Engineer: The target is excinuclease ABC subunit C from candidate-phyla bacteria, possibly just one domain of it. The site comprises a beta strand and neighbouring helices and loops.

The target sequence is: MYHVYLLRSIKHPRMTYVGFTTKDVRNRMDEHNLGLTKTTAPHIPWAIETVITFNDILKAKTFERYLKSGSGYSFAKRHFWSCET

The starting minibinder, 87 residues long, is: MVEVEVSRDPEMEEQLGRPVVAFTVTLRDRRGRPILRLTLYVPRERVEDPEAFRRIRDVGVLGTMEEVARFLGLPEEYLRALRRARR

Predicted structure:
Amino acid sequence: MYHVYLLRSIKHPRMTYVGFTTKDVRNRMDEHNLGLTKTTAPHIPWAIETVITFNDILKAKTFERYLKSGSGYSFAKRHFWSCET
Amino acid sequence: MVEVEVSRDPEMEEQLGRPVVAFTVTLRDRRGRPILRLTLYVPRERVEDPEAFRRIRDVGVLGTMEEVARFLGLPEEYLRALRRARR
């Protein structure tokens, strides 16, 4: 199975991150929180907000790319992140 | 076939320092194999009211899954199944 995951910074709630993994998403969150990823290290700690799991890698990668786009960000803001207006 | 599960996630609650509820929707093909799954974490206080709980489940969670399925171009039968799962 292929996972697209959305993280939100606990300390900086406006900061979000979209990632992809074929492994345990919680292990990936733990790696981010250890500072192992350059782009997420400044806003540690992170928590998983949303996980979308696909049976097809092409669907997963397509959705990841969408979420990283401006229209995909707007979609995620409307549908995935729990504390928004 | 659409399955909605509501559960606690103690590990995520520990990470967040607050109670959360996990909504998990699994979309399965005719053979019962999972093709798409969505998990959303929601603070428990936002779903303690039964009316708010139903709104989040139907509009927030199931509605989001329908939009993901539409984006991916899944067959209409799956979109209809997701709509029927709403209450």
């Amino acid at each position: 199975m292929y996972h697209v995951y959305l993280l939100r910074s606990i300390k900086h709630p406006r900061m979000t991150y979209v990632g992809f993994t074929t492994k345990d998403v919680r292990n990936r969150m733990d790696e981010h929180n250890l500072g192992l990823t350059k782009t997420t290290a400044p806003h540690i700690p992170w928590a998983i907000e949303t996980v979308i799991t696909f049976n097809d890698i092409l669907k997963a990668k397509t959705f990841e790319r969408y979420l990283k786009s401006g229209s995909g960000y707007s979609f995620a803001k409307r549908h995935f992140w729990s504390c928004e207006t | 076939m659409v399955e909605v599960e509501v559960s606690r996630d103690p590990e995520m609650e520990e990470q967040l320092g607050r109670p959360v509820v996990a909504f998990t929707v699994t979309l399965r093909d005719r053979r019962g194999r999972p093709i798409l799954r969505l998990t959303l974490y929601v603070p428990r206080e936002r779903v303690e009211d039964p009316e708010a709980f139903r709104r989040i489940r139907d509009v927030g969670v199931l509605g989001t899954m329908e939009e993901v399925a539409r984006f991916l171009g899944l067959p209409e039968e799956y979109l209809r199944a997701l709509r029927r799962a709403r209450r």

How do they meet?

Analyst: The binder's third strand pairs with the target along E49 to N55. Its first strand lies near target R26 and M29, and its second helix covers an aromatic patch including target F63, F75 and F80. All structures and binding outcomes here are computed, not measured. A variant's mutations carry forward only if it beats the baseline, the best design so far.

Engineer: What does I35V/L40Q/R87Q do?

Analyst: It is predicted to boost binding and becomes the baseline. On the third strand, Q40 gives up leucine's contact with target F80 but hydrogen-bonds to the backbone of target H79. V35 keeps the strand pairing, and position 87 makes no lasting contact. The new bond plausibly helps, though no mutation is isolated.

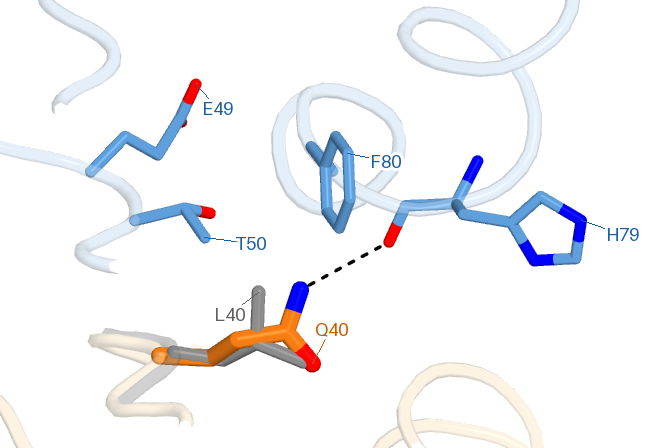
L40Q, with the old side chain gray, the new one orange, and target E49, T50, H79 and F80 blue. Dashes in these pictures mark polar contacts in a single prediction; the text follows the consensus of the predictions, so the two can differ.

Engineer: And E11T/L36R/L72R?

Analyst: This is predicted to diminish binding, with a different pose. Both leucines rest on target F54, whereas the arginines leave it and sit near target K59, suggesting charge repulsion. T11 also loses the salt bridge to target R26.

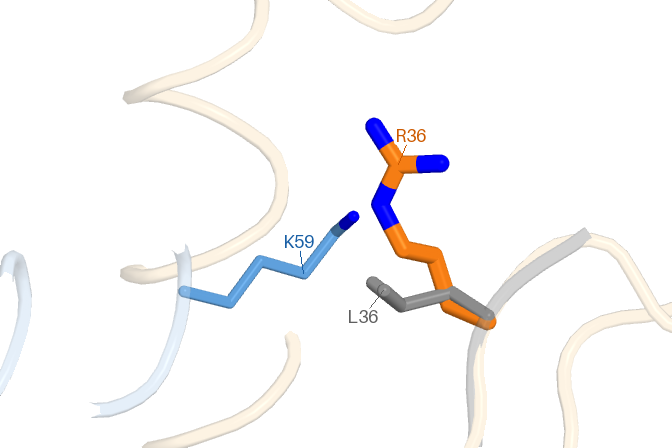
L36R near target K59, with the old binder overlaid on the new pose.

Engineer: How about D9E/L36K/L38F/T64L?

Analyst: That variant is predicted to diminish binding sharply. K36 brings positive charge near target K59, F38 spreads from target I52 onto T50, and L64 cannot make threonine's hydrogen bond to the target's H79 backbone. The pose shifts, and the first strand loses its salt bridges to target R26.

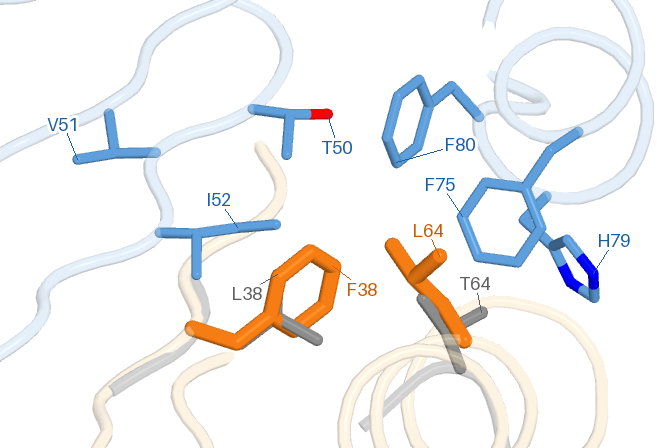
T64L and L38F with target T50, V51, I52, F75, H79 and F80.

Engineer: What happens with L36H/R46E/V68T?

Analyst: Predicted binding is greatly diminished. In the second helix, V68 touches target F63, F75 and F80, while T68 retains only F63. A hydroxyl probably suits this oily patch poorly. H36 still meets target F54, and E46, in the first helix, loses a marginal contact with target E84.

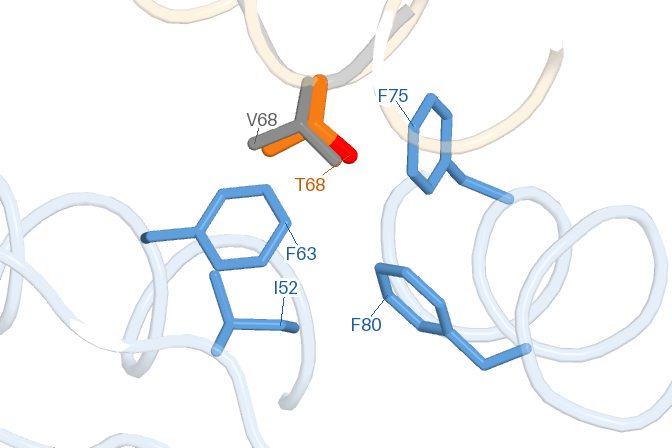
V68T among target I52, F63, F75 and F80.

Engineer: And D9Q/P34Q/T64V?

Analyst: Binding is predicted to stay about the same. Q9 loses the salt bridge to target R26, and V64 loses the hydrogen bond to target H79 while still lying against H79 and F80. The loop residue Q34 settles against target M1, which may compensate.

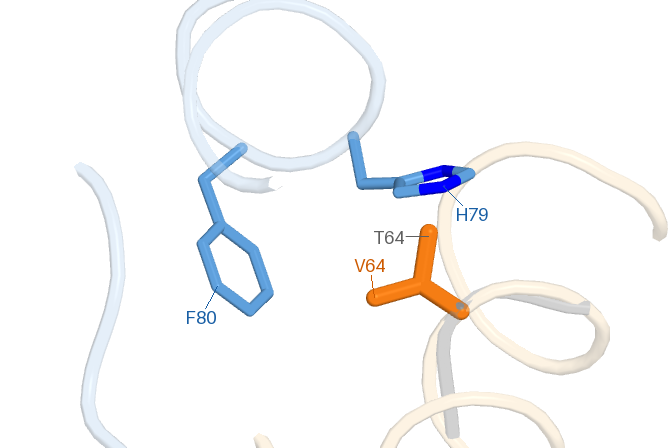
T64V beside target H79 and F80.

Engineer: What about E11L/M12G/R37G/L72I?

Analyst: Little change in binding is expected. The first strand lets go of target R26 and I48, so those contacts seem dispensable here. G37 still pairs with target T53, since that bond uses the backbone, and I72 preserves leucine's contacts with target F54 and K59.

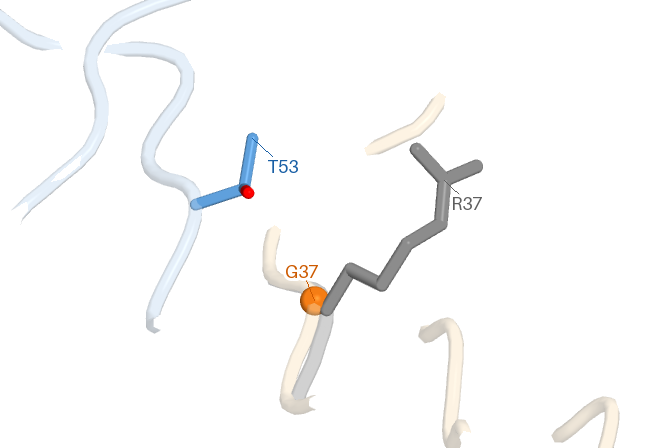
R37G opposite target T53.

Engineer: How does V35S/T39Y/R46Y fare?

Analyst: It is predicted to diminish binding. S35 loses the backbone bond to target N55, perhaps because serine favors strands less than valine does. Y39 stays paired with target V51, Y46 finds no stable partner, and binder T64 loses its bond to target H79.

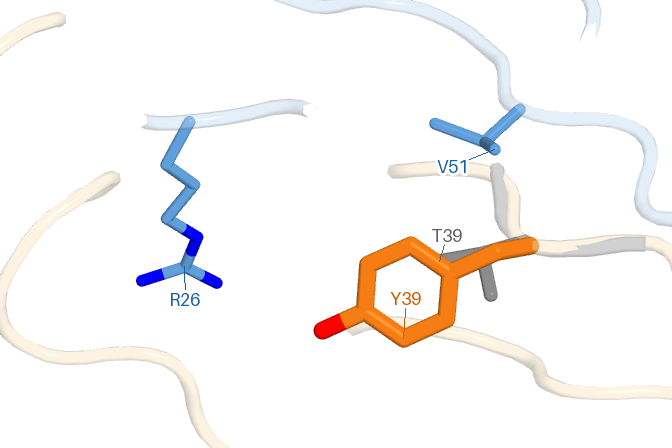
T39Y with target R26 and V51.

Engineer: And Q15I/L16R/F71R?

Analyst: These mutations are predicted to boost binding and join the baseline. I15 trades a hydrogen bond to the target's W46 backbone for nonpolar contact with A47, keeping M29. R16 moves from target A47 to N33, keeping I10. R71 lies against target Y66 and F75 instead of F63 and Y66; arginine's flat, charged tip often suits aromatic rings. Binder E13 also takes over the salt bridge to target R26. The credit cannot be divided among these changes.

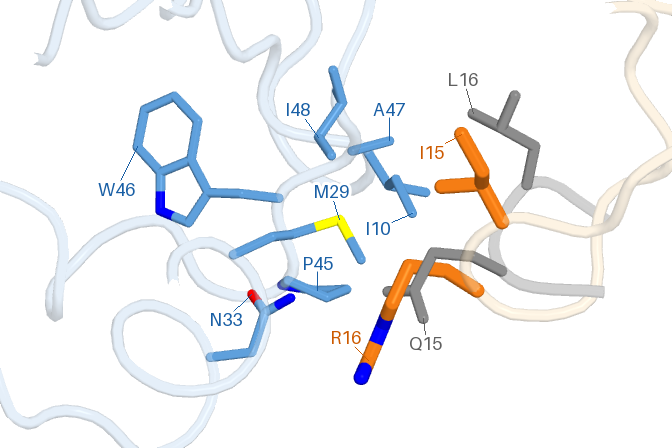
Q15I and L16R with target I10, M29, N33, W46 and A47.

Engineer: What does P34M/L36I/R46E/L72Y do?

Analyst: Binding is predicted to diminish. Y72 swaps target F63 for K59, E46 loses target E84, and binder R71 slips off target F75. I36 keeps target F54, and M34 adds target M1 and T53, apparently too little to offset the losses.

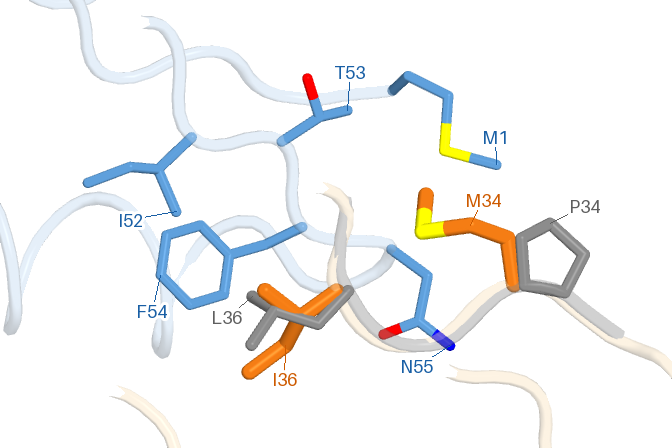
P34M and L36I with target M1, I52, T53, F54 and N55.

Engineer: How about R16L/L38V/Q40L?

Analyst: This set is predicted to diminish binding, and the pose shifts. L16 returns to target A47, and V38 meets target I52. L40 regains target F80 but forfeits glutamine's hydrogen bond, which in this baseline goes to target T50. That fits a preference for a polar side chain at position 40.

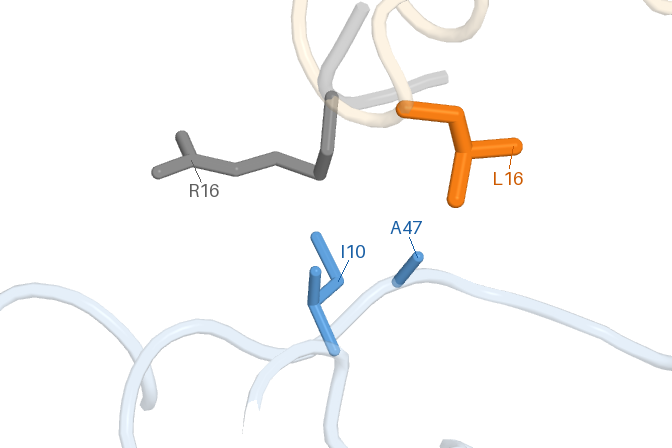
R16L near target I10 and A47, with the old binder overlaid on the new pose.

Engineer: And P10V/T39I/T64S/E67A?

Analyst: The variant is predicted to boost binding, making it the baseline. S64 keeps the bond to the target's H79 backbone, and A67 still touches target F75 and H79. I39 stays paired with target V51, V10 has no lasting contact, and binder V35 regains its bond to target N55. Smaller helix side chains may fit more comfortably, but the contacts give no clear explanation.

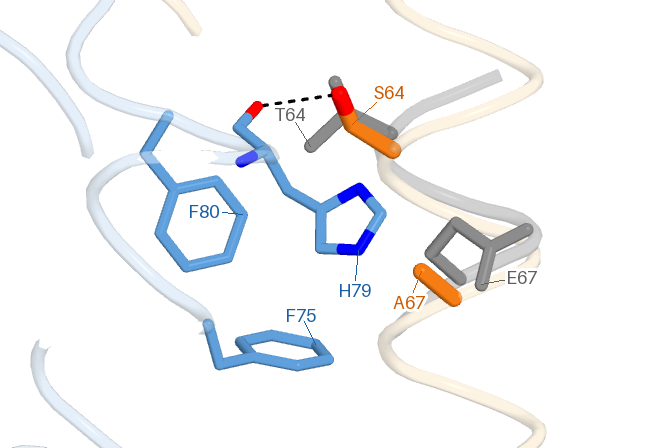
T64S and E67A beside target F75, H79 and F80.

Engineer: What happens with M12L/I15Q/I39T?

Analyst: Predicted binding is essentially unchanged. Q15 keeps target M29 and exchanges A47 for a hydrogen bond to the I48 backbone. T39 maintains the pairing, and L12 stays off the interface. Binder E13 loses its salt bridge to target R26 without evident net cost.

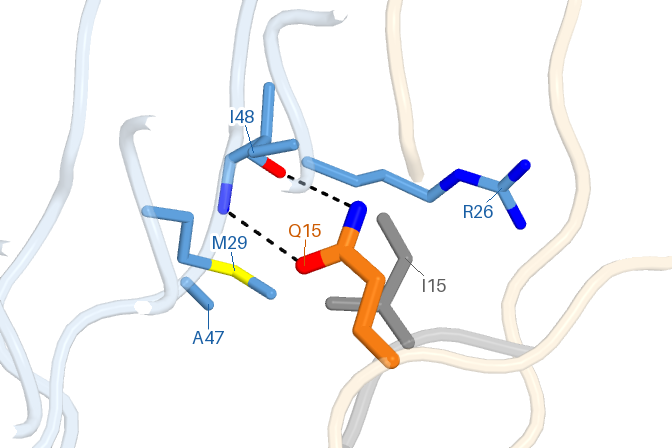
I15Q with target R26, M29, A47 and I48.

Engineer: And E14D/L38F/I39V/R46E?

Analyst: Together they are predicted to diminish binding greatly. D14 and E46 lose hydrogen bonds to target R26 and C83, respectively, while V39 stays paired. F38 presses on target T50, I52 and F80, which leucine only grazes, so the ring may crowd the interface.

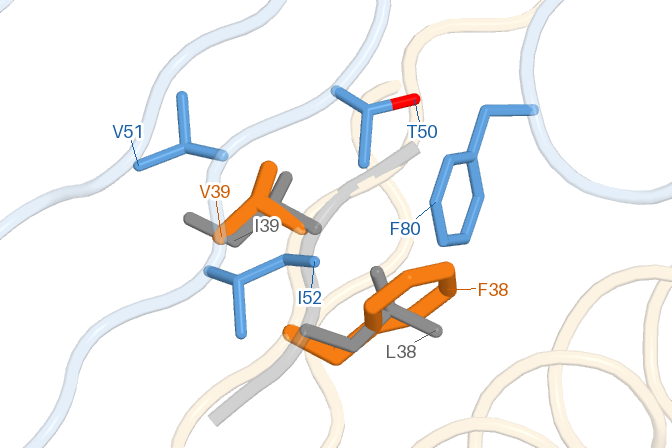
L38F and I39V with target T50, V51, I52 and F80.

Engineer: What about V35L/R37K/I39T?

Analyst: Binding is expected to hold roughly steady. These positions keep their backbone bonds to target N55, T53 and V51, which probably matter more than the exact side chains.

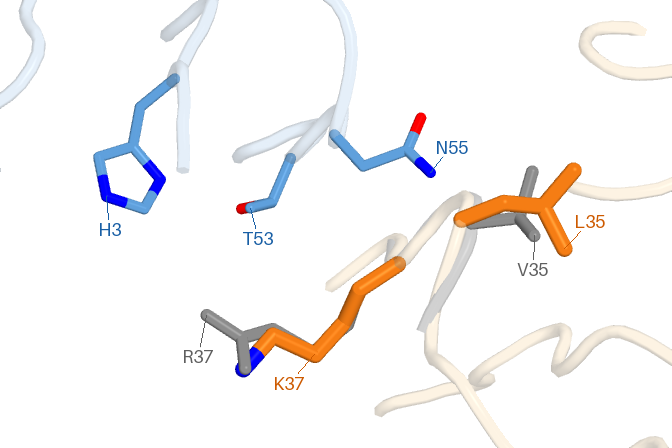
R37K and V35L with target H3, T53 and N55.

Engineer: How does E14D/R16K/L36I fare?

Analyst: Though conservative, it is predicted to diminish binding. D14 loses the backbone bond to target R26, K16 moves from target M29 and P45 to I10, and binder I15 leaves target M29 and A47. I36 still touches target F54, so the rearrangement around positions 14 to 16 may be responsible.

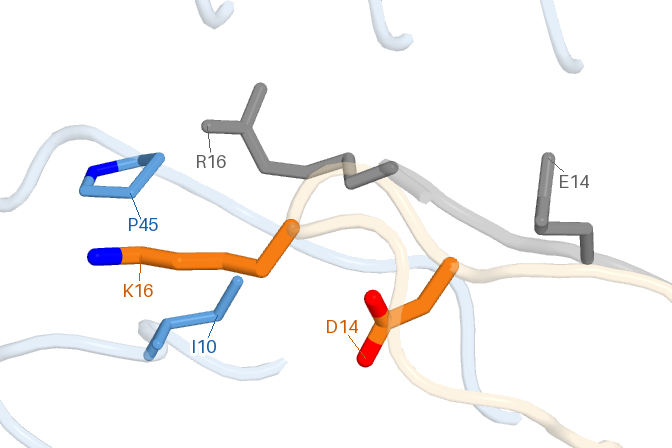
R16K and E14D with target I10 and P45, the old binder overlaid on the new pose.

Engineer: And E14P/Y41K/S64L/R71S?

Analyst: Diminished binding is the prediction. K41 keeps its backbone bond to target E49 but lacks tyrosine's ring to lie against that residue. P14 and L64 lose hydrogen bonds to target R26 and H79. S71 seems too short to cover target F63, Y66 and F75 as arginine does.

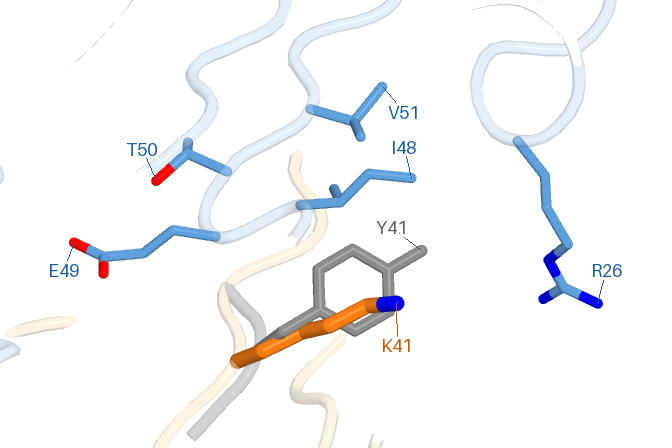
Y41K with target R26, I48, E49, T50 and V51.

Engineer: What does L36D/V68T/R71E do?

Analyst: It is predicted to diminish binding. D36 gains a salt bridge to target K59 but abandons F54. E71 hydrogen-bonds to target Y66 but leaves F63 and F75, and T68 again loses target F75 and F80. The new polar bonds apparently cannot repay the lost aromatic coverage.

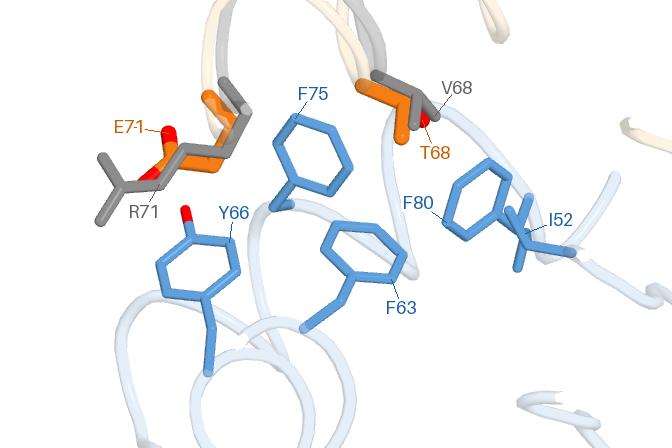
V68T and R71E among target I52, F63, Y66, F75 and F80.

Engineer: How about E14Q/Y41F/A67F/V68F?

Analyst: This combination is predicted to diminish binding. F41 keeps tyrosine's contacts, F67 moves from target H79 to Y66, and F68 additionally reaches target I52. However, Q14 loses target R26, and binder I15 leaves target M29 and A47. Either those losses or excess bulk on the helix could explain it.

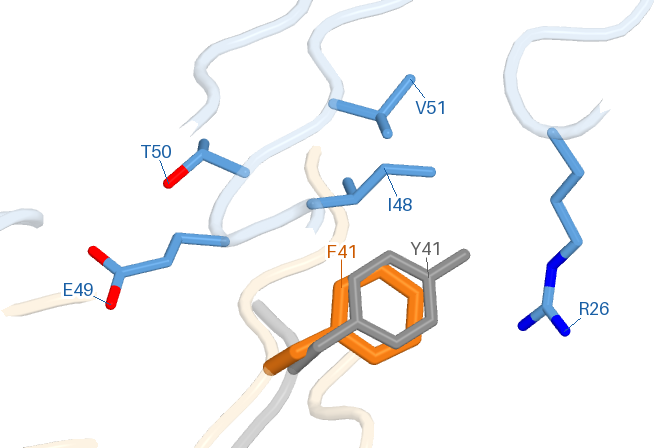
Y41F with target R26, I48, E49, T50 and V51.

Engineer: Which design comes out best overall?

Analyst: The one combining I35V/L40Q/R87Q, Q15I/L16R/F71R and P10V/T39I/T64S/E67A. It is predicted to bind far better than the start, with a confidently modelled interface.

Its sequence is: MVEVEVSRDVEMEEIRGRPVVAFTVTLRDRRGRPVLRLIQYVPRERVEDPEAFRRIRDVGVLGSMEAVARRLGLPEEYLRALRRARQ

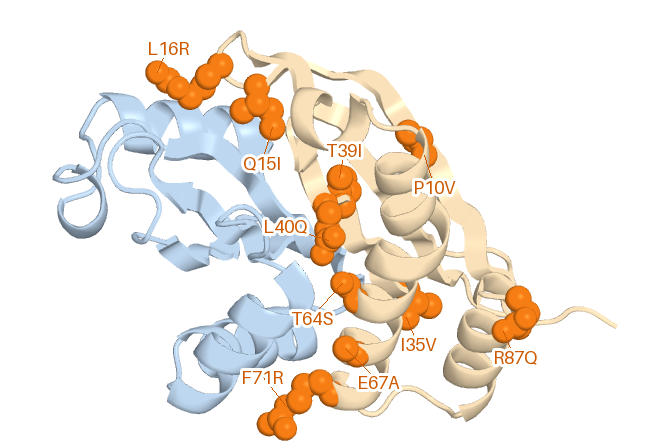
The final complex, with the target pale blue, the binder pale orange and mutated side chains as orange spheres.

Engineer: What does this target want from a binder?

Analyst: The predictions favor a strand whose backbone, at binder positions 35, 37, 39 and 41, pairs with target N55, T53, V51 and E49, with some freedom in side chains. Beside it, they favor moderately sized hydrophobic residues on the target's aromatics: L36 and L72 on target F54, and V68 among target F63, F75 and F80, flanked by a long R71. Near target H79, they favor polar Q40 and small S64 and A67. Binder E14 and I15 hold target R26 and M29, though glutamine is tolerated at 15, and binder R46 reaches the target's tail.

They disfavor charge at binder position 36, a ring at 38, leucine at 64, threonine or phenylalanine at 68, and replacing E14 or R46. Because the mutations come in groups, each of these preferences remains an inference.